# Designing a minibinder for a bacterial nuclear transport factor 2 family protein

An exposed β-strand poses a double chemical problem: its backbone offers hydrogen bonds that need precisely aligned partners, while its side chains need neighbours of suitable shape and polarity. On this bacterial nuclear transport factor 2 family protein, such a strand lies beside a largely nonpolar patch and an arginine-bearing loop. All structures and outcomes here are computed predictions, with no experimental measurement behind them.

Target sequence: MNPNPSKLRTRARQWGLLAACALALAACGSRTTRPDVAPTSPRLAPEEAVKQRALKRWDLLIERKFDEAYALLSPGYREVHPQDAYTKSMKDRPVQWTRVLFQGVECESDRCTVEIQVNAQFQMPVMRVGTVDALNVVTESWILSDGEWYLVPSTDR

Starting binder, 64 residues: MIEIIEVDGIEIEIESPNDGKTFQLRVKKKGYNLILNVTFKDDNTEDKLYYLLKIVKYVIKYFP

The two are predicted to dock like this:
């Protein structure tokens, strides 16, 4: 996949200097699809990278930072679900997620499946009900897109 | 006492309490494994199964 250099050009017309950004081009020129082994910073294994992002997303949901959580959703999902609509729908759910516990991850190629145990409390519109505490093990599908892992939300919602 | 019911492909195991108020439910559906602790404000058992089923559907809808 070719990176689009016109973005750089469009935003950095003072580039006489940043055609030095040709540094990125030089990096591209090193046959860019092969692993670039950077001796100063090891890459995370796919399983660890996905685990960190999945747990981060749940931390954001617990903190009710839905705008930030939206950024972890797949590009395809975000194209058809605008951020403000997503944030409103999440904010309007009568649930407070309270705790998560990582259960496992399995990766194959550009896809990972994550299992996470989630605790939550629900507000019920029923006078006779005091509390509803819930525990669920959620299964998530994550995909690699342009070098980053993203959640593909379940369609059963 | 443990009762098991099935509604619309959802298996619900209901553990009834000694105090009449706190119910534990285990809800199983393909790819779904949910445990609920539901505490009612009173110990009147009338219609509690009806409310428990409503709660299950409500939680499934909004979780996550």
């Amino acid at each position: 996949m070719n990176p689009n250099p016109s973005k750089l050009r469009t935003r950095a017309r003072q580039w006489g200097l940043l055609a030095a950004c040709a540094l990125a081009l030089a990096a591209c020129g090193s046959r860019t699809t092969r692993p670039d082994v950077a001796p100063t910073s090891p890459r995370l294994a796919p399983e660890e990278a996905v685990k960190q992002r999945a747990l981060k997303r749940w931390d954001l949901l617990i903190e009710r930072k839905f705008d930030e959580a939206y950024a972890l959703l797949s590009p395809g999902y975000r194209e058809v679900h605008p951020q403000d609509a997503y944030t409103k729908s999440m904010k309007d759910r009568p649930v407070q997620w309270t705790r998560v516990l990582f259960q496992g991850v399995e990766c194959e190629s550009d896809r990972c499946t994550v299992e996470i145990q989630v605790n939550a409390q629900f507000q019920m519109p029923v006078m006779r009900v005091g509390t509803v505490d819930a525990l669920n093990v959620v299964t998530e599908s994550w995909i690699l897109s342009d070098g980053e892992w993203y959640l593909v939300p379940s369609t059963d919602r | 006492m443990i009762e098991i019911i099935e509604v619309d492909g959802i298996e619900i195991e209901i553990e009834s309490p000694n105090d009449g108020k706190t119910f534990q439910l285990r809800v199983k559906k393909k790819g779904y494994n949910l445990i609920l602790n539901v505490t009612f404000k009173d110990d009147n058992t009338e219609d509690k199964l009806y409310y428990l089923l409503k709660i299950v559907k409500y939680v499934i809808k909004y979780f996550p």

The binder's fourth strand pairs with the target's G130–V137 stretch, the following loop meets target R128, and the helix lies across target P94, F122 and M124. Every substitution is in the binder, and each variant is built on and compared with the current lead, initially the starting design.

1. How does L34H/L36V/Y62N, spanning the fourth strand and helix, fare? It ranks lower. H34 still lies against target N136, but the shorter V36 only grazes target A134. N62 retains target P94 and gains F122 while losing the tyrosine's contacts with R93. Reduced nonpolar coverage may be responsible, though the three effects cannot be separated.

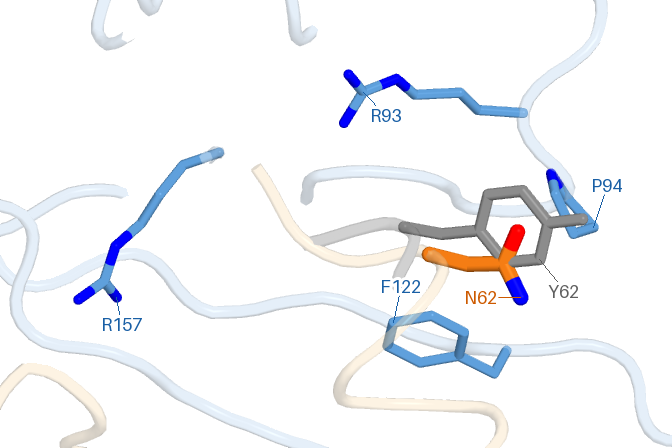
Y62N beside target R93, P94 and F122, with the old side chain gray, the new one orange and target residues blue. Dashes in these pictures mark polar contacts in a single prediction; the text counts only contacts that most of the models share.

2. What does F63Q do at the end of the helix? The variant ranks lower. F63 nestles among target W97, V118, A120, F122, A134 and N136. Glutamine trades that packing for hydrogen bonds to target N136 and, through its backbone, R93, which apparently do not compensate in this mostly hydrophobic pocket.

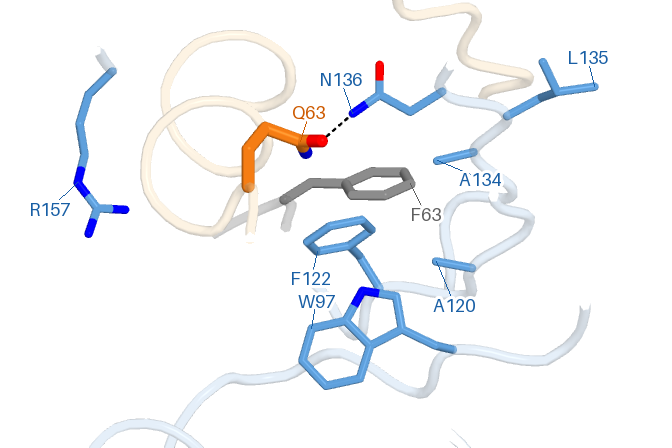
F63Q with target W97, A120, F122, A134 and N136.

3. Does N37R, in the fourth strand, matter? The rank hardly moves. Both residues pair with target D133 through the backbone, and arginine forms no salt bridge with it, which probably explains why the added charge brings nothing.

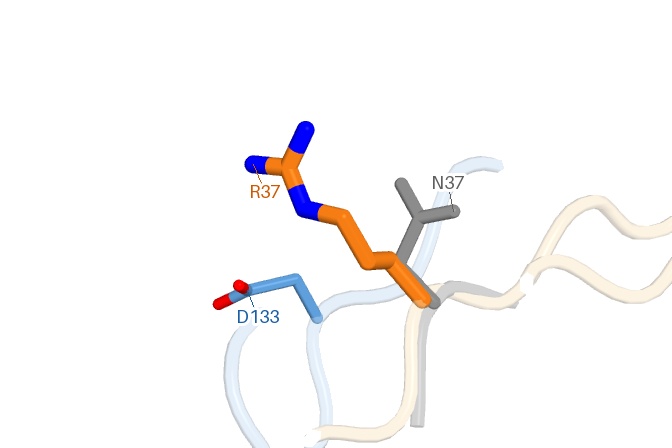
N37R opposite target D133.

4. What follows from L34Y in the same strand? It ranks about level with the current lead. Tyrosine rests on target N136 as leucine does, while binder Y62 loses its packing against target R93, and binder F63 against W97. The ring finds no new partner, and the starting design stays.

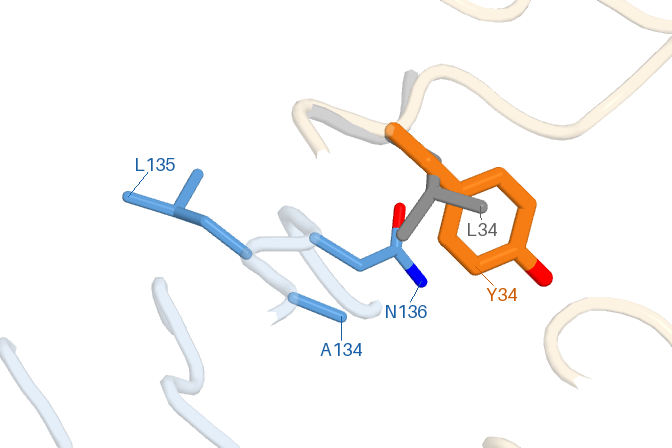
L34Y near target A134, L135 and N136.

5. How does K29Y/Y32Q/P64Q, in the third strand, fourth strand and C-terminus, compare? It ranks higher and becomes the current lead. Position 29 has no steady target contact either way, and position 32 only brushes target N136. Q64 keeps the backbone hydrogen bond to target R93 and leans on V138, where proline touched W58. A more flexible terminus may settle better, but no substitution can be credited individually.

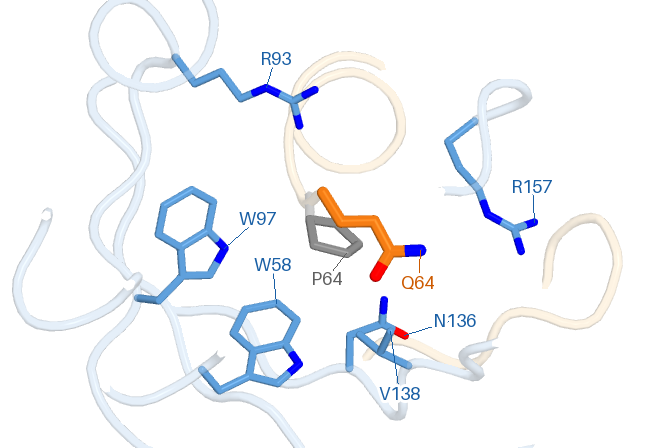
P64Q among target W58, R93, W97 and V138.

6. What happens with Q32N, early in the fourth strand? The ranking is essentially unchanged. The shorter amide skims target N136, as glutamine does, along with V137 and R157. Neither makes a firm contact in this comparison, so little seems at stake.

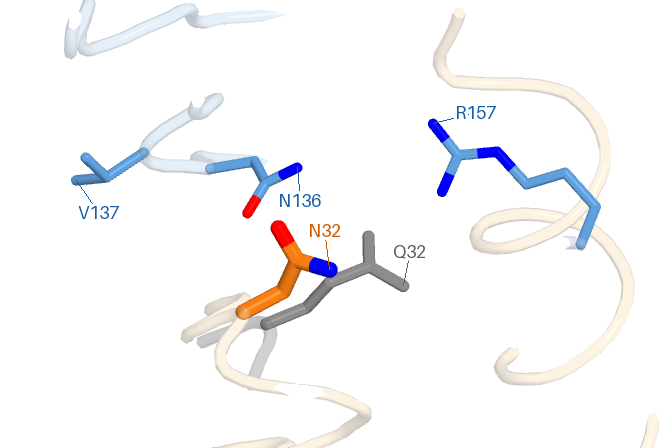
Q32N near target N136, V137 and R157.

7. Where does I35V/Y62Q/F63K, in the fourth strand and helix, land? It ranks lower. V35 preserves pairing and packing with target L135, and Q62 touches target P94 and F122. K63 hydrogen-bonds to target N136 but abandons the nonpolar pocket, and binder Q64 loses target R93 and V138. The emptied pocket is a plausible cause, although three residues change together.

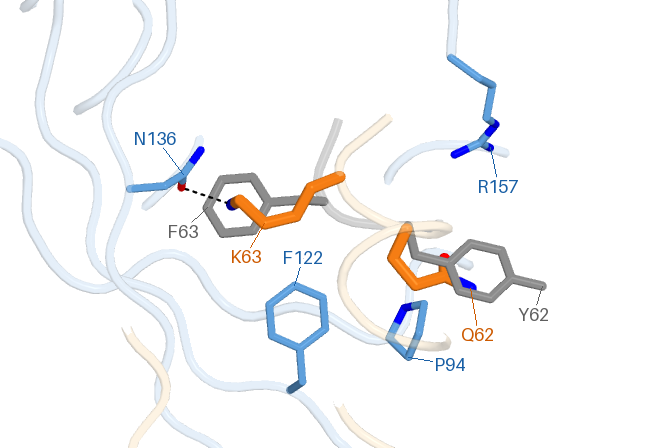
F63K and Y62Q with target P94, F122 and N136, the old binder laid onto the new pose.

8. What is the effect of Y58H, within the helix? The variant holds about the same rank. Histidine keeps tyrosine's packing on target P94 and M124, loses P125, and hydrogen-bonds to the backbone of Q123. A smaller, polar ring appears adequate here.

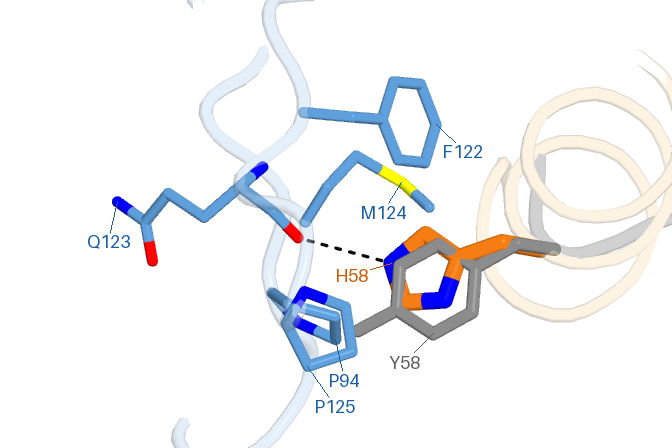
Y58H with target P94, Q123, M124 and P125.

9. What comes of N37H/E46Q/V59L, spread over strand, loop and helix? It ranks far lower. Yet H37 still pairs with target D133, Q46 keeps its backbone bond to target R128, and L59 still meets target F122. The contacts do not explain the drop. Crowding by leucine or the loss of negative charge near R128 is only conjecture.

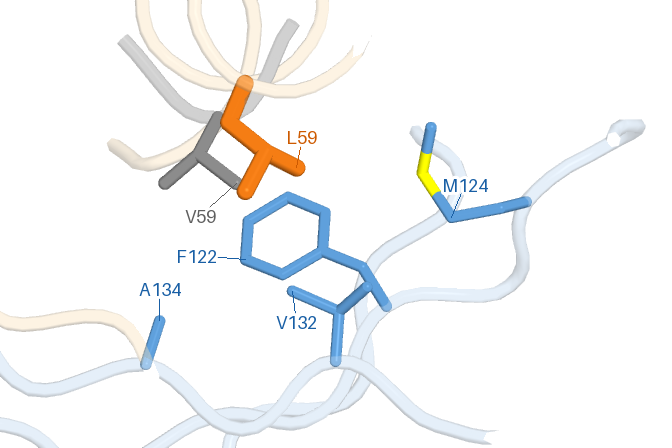
V59L near target F122, M124, V132 and A134.

10. How does F63R, at the helix end, perform? It ranks roughly alongside the current lead, which stays. Arginine gives up phenylalanine's extensive packing and only skirts target R93, W97, F122 and N136, while binder Y62 gains target F122. The contacts leave this tolerance unexplained, but it shows that vacating the pocket does not always cost rank, as variants 2 and 7 might suggest.

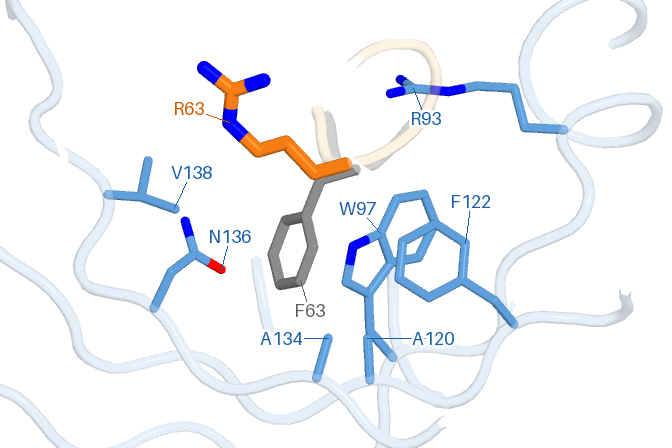
F63R with target R93, W97, A120, F122 and N136.

11. What does L34Y do to the fourth strand of the current lead? It ranks higher and is carried forward. Tyrosine again takes over leucine's packing on target N136, but now binder Q32 and the backbone of binder N33 gain hydrogen bonds to N136, and binder F63 reaches target L135. The ring may help seat its neighbours. Since variant 4 shows no gain, the benefit seems to depend on the substitutions from variant 5.

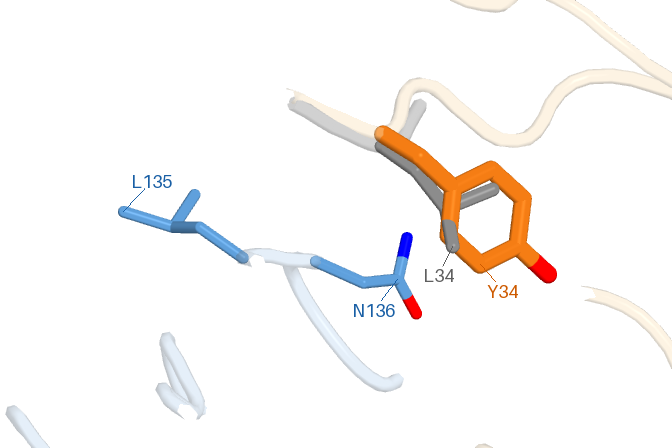
L34Y beside target L135 and N136.

12. Does Y58I in the helix shift the ranking? Not appreciably. Isoleucine keeps target M124 and adds F122, but loses P94, P125 and the hydrogen bond to Q123. Several binder contacts with target R128 also go. With histidine tolerated too, covering M124 may matter more than having a ring.

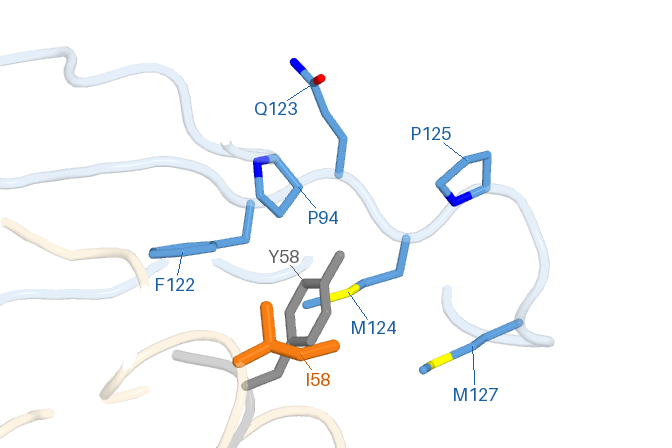
Y58I with target P94, F122, Q123, M124 and P125.

13. How does E3Q/L36I/N37R, in the first and fourth strands, compare? It ranks about the same. Position 3 has no steady contact, R37 keeps the backbone pairing with target D133, and I36 touches target A134 more lightly than leucine does. Keeping a hydrophobic residue of equal size may limit the disturbance.

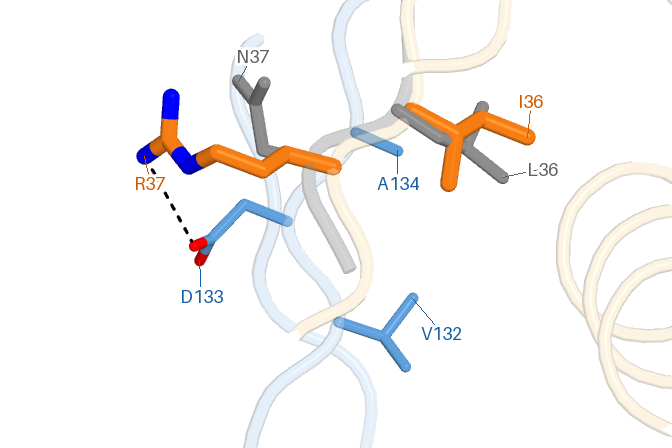
N37R and L36I opposite target V132, D133 and A134.

14. What results from N33D/L36H/K41E, in the fourth strand and following loop? The variant ranks far lower. D33 shifts its backbone bond from target N136 to V137, and H36 scarcely reaches target A134. K41 hydrogen-bonds to the backbones of target M127 and R128 and packs along R128–G130, whereas glutamate keeps only packing on R128. Binder T39 also loses its bonds to target G130 and T131. This end of the pairing seems to come undone, though no substitution is tested alone.

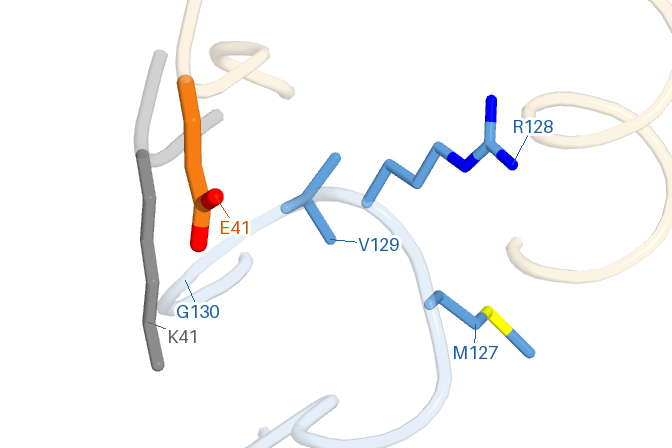
K41E with target M127, R128, V129 and G130.

15. What about Y51E in the helix? Its rank is comparable to the current lead's. Tyrosine lies against target V126 and R128, while glutamate barely reaches them and forms no salt bridge. Binder K48 gains packing on target R128, perhaps offsetting the loss.

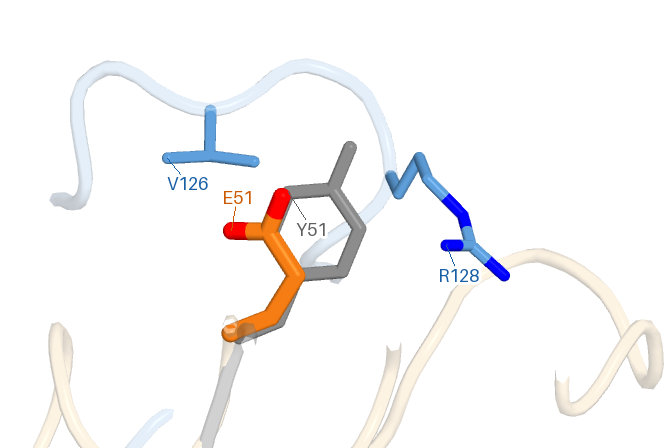
Y51E near target V126 and R128.

16. Where does L36K/N44Y/Y51S, across strand, loop and helix, stand? It ranks far lower. K36 still touches target A134 but brings charge to a nonpolar spot. Y44 loses asparagine's backbone bond to target R128, S51 loses target V126 and R128, and binder F40 and E46 also release R128. Either the charge or the loosened hold on arginine could contribute.

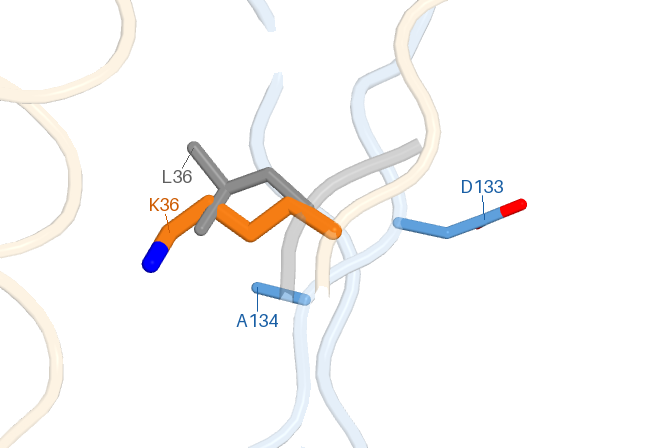
L36K opposite target D133 and A134.

17. Does K54I in the helix make a difference? The rank stays much as it was. Lysine has no steady target contact, and isoleucine merely brushes target M124, probably burying too little surface to count.

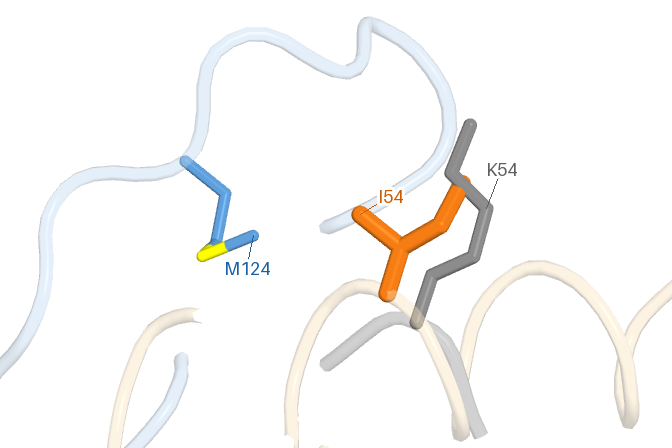
K54I near target M124.

18. How does N33D/V38I/V59P, in the fourth strand and helix, fare? It ranks far lower. D33 keeps the backbone bond to target N136, I38 adds target V129 to V132, and P59 still touches target F122. However, binder T39 loses a hydrogen bond to target T131, and binder I55 leaves V132. Proline lacks the amide hydrogen a helix needs, making it a suspect, but N33D also appears in variant 14 and cannot be cleared.

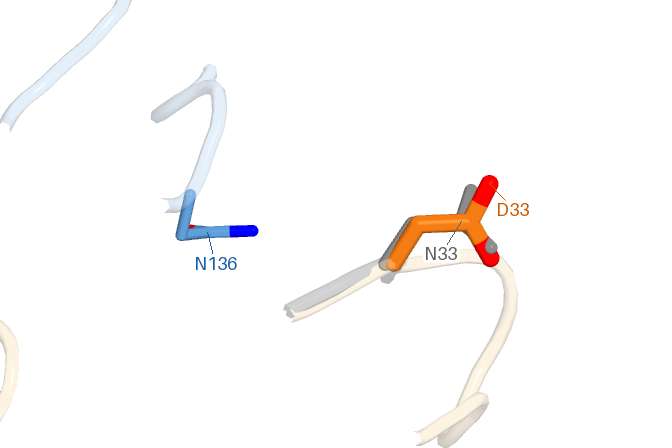
N33D beside target N136.

The best design overall is variant 11, carrying K29Y/Y32Q/L34Y/P64Q. It ranks higher than the start, and its interface is confidently predicted.

Final sequence: MIEIIEVDGIEIEIESPNDGKTFQLRVKYKGQNYILNVTFKDDNTEDKLYYLLKIVKYVIKYFQ

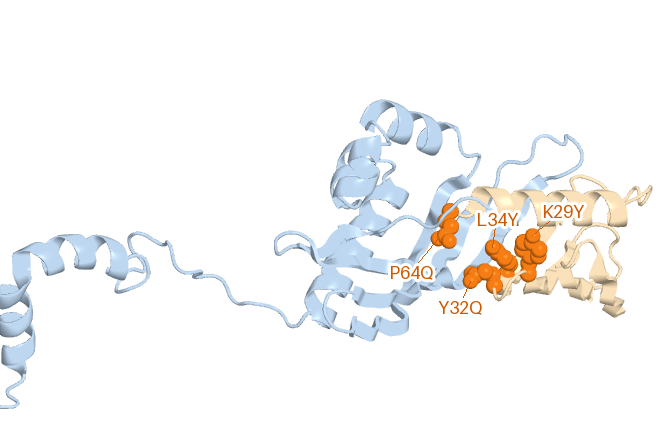
The whole final complex, with the target pale blue, the binder pale orange and side chains that differ from the start as orange spheres.

For this target, the predictions favor backbone pairing from binder I35, N37 and T39 to target L135, D133, T131 and G130, with nonpolar L36 and V38 against target A134 and V132. They favor tyrosine at 34 beside target N136, in the company of Y29, Q32 and Q64. The binder loop holds target R128 through K41, a salt bridge from D42, and backbone bonds from N44 and E46. On the helix, hydrophobic I55 and V59 cover target M124 and F122, and F63 fills the pocket, although arginine there ranks similarly.

Binder positions 37, 51, 54 and 58 tolerate some changes in size or polarity. The clearest substitution to avoid is glutamine at 63. Aspartate at 33, histidine or lysine at 36, glutamate at 41, tyrosine at 44, and leucine or proline at 59 also warrant caution, though each appears only in combinations that rank far lower.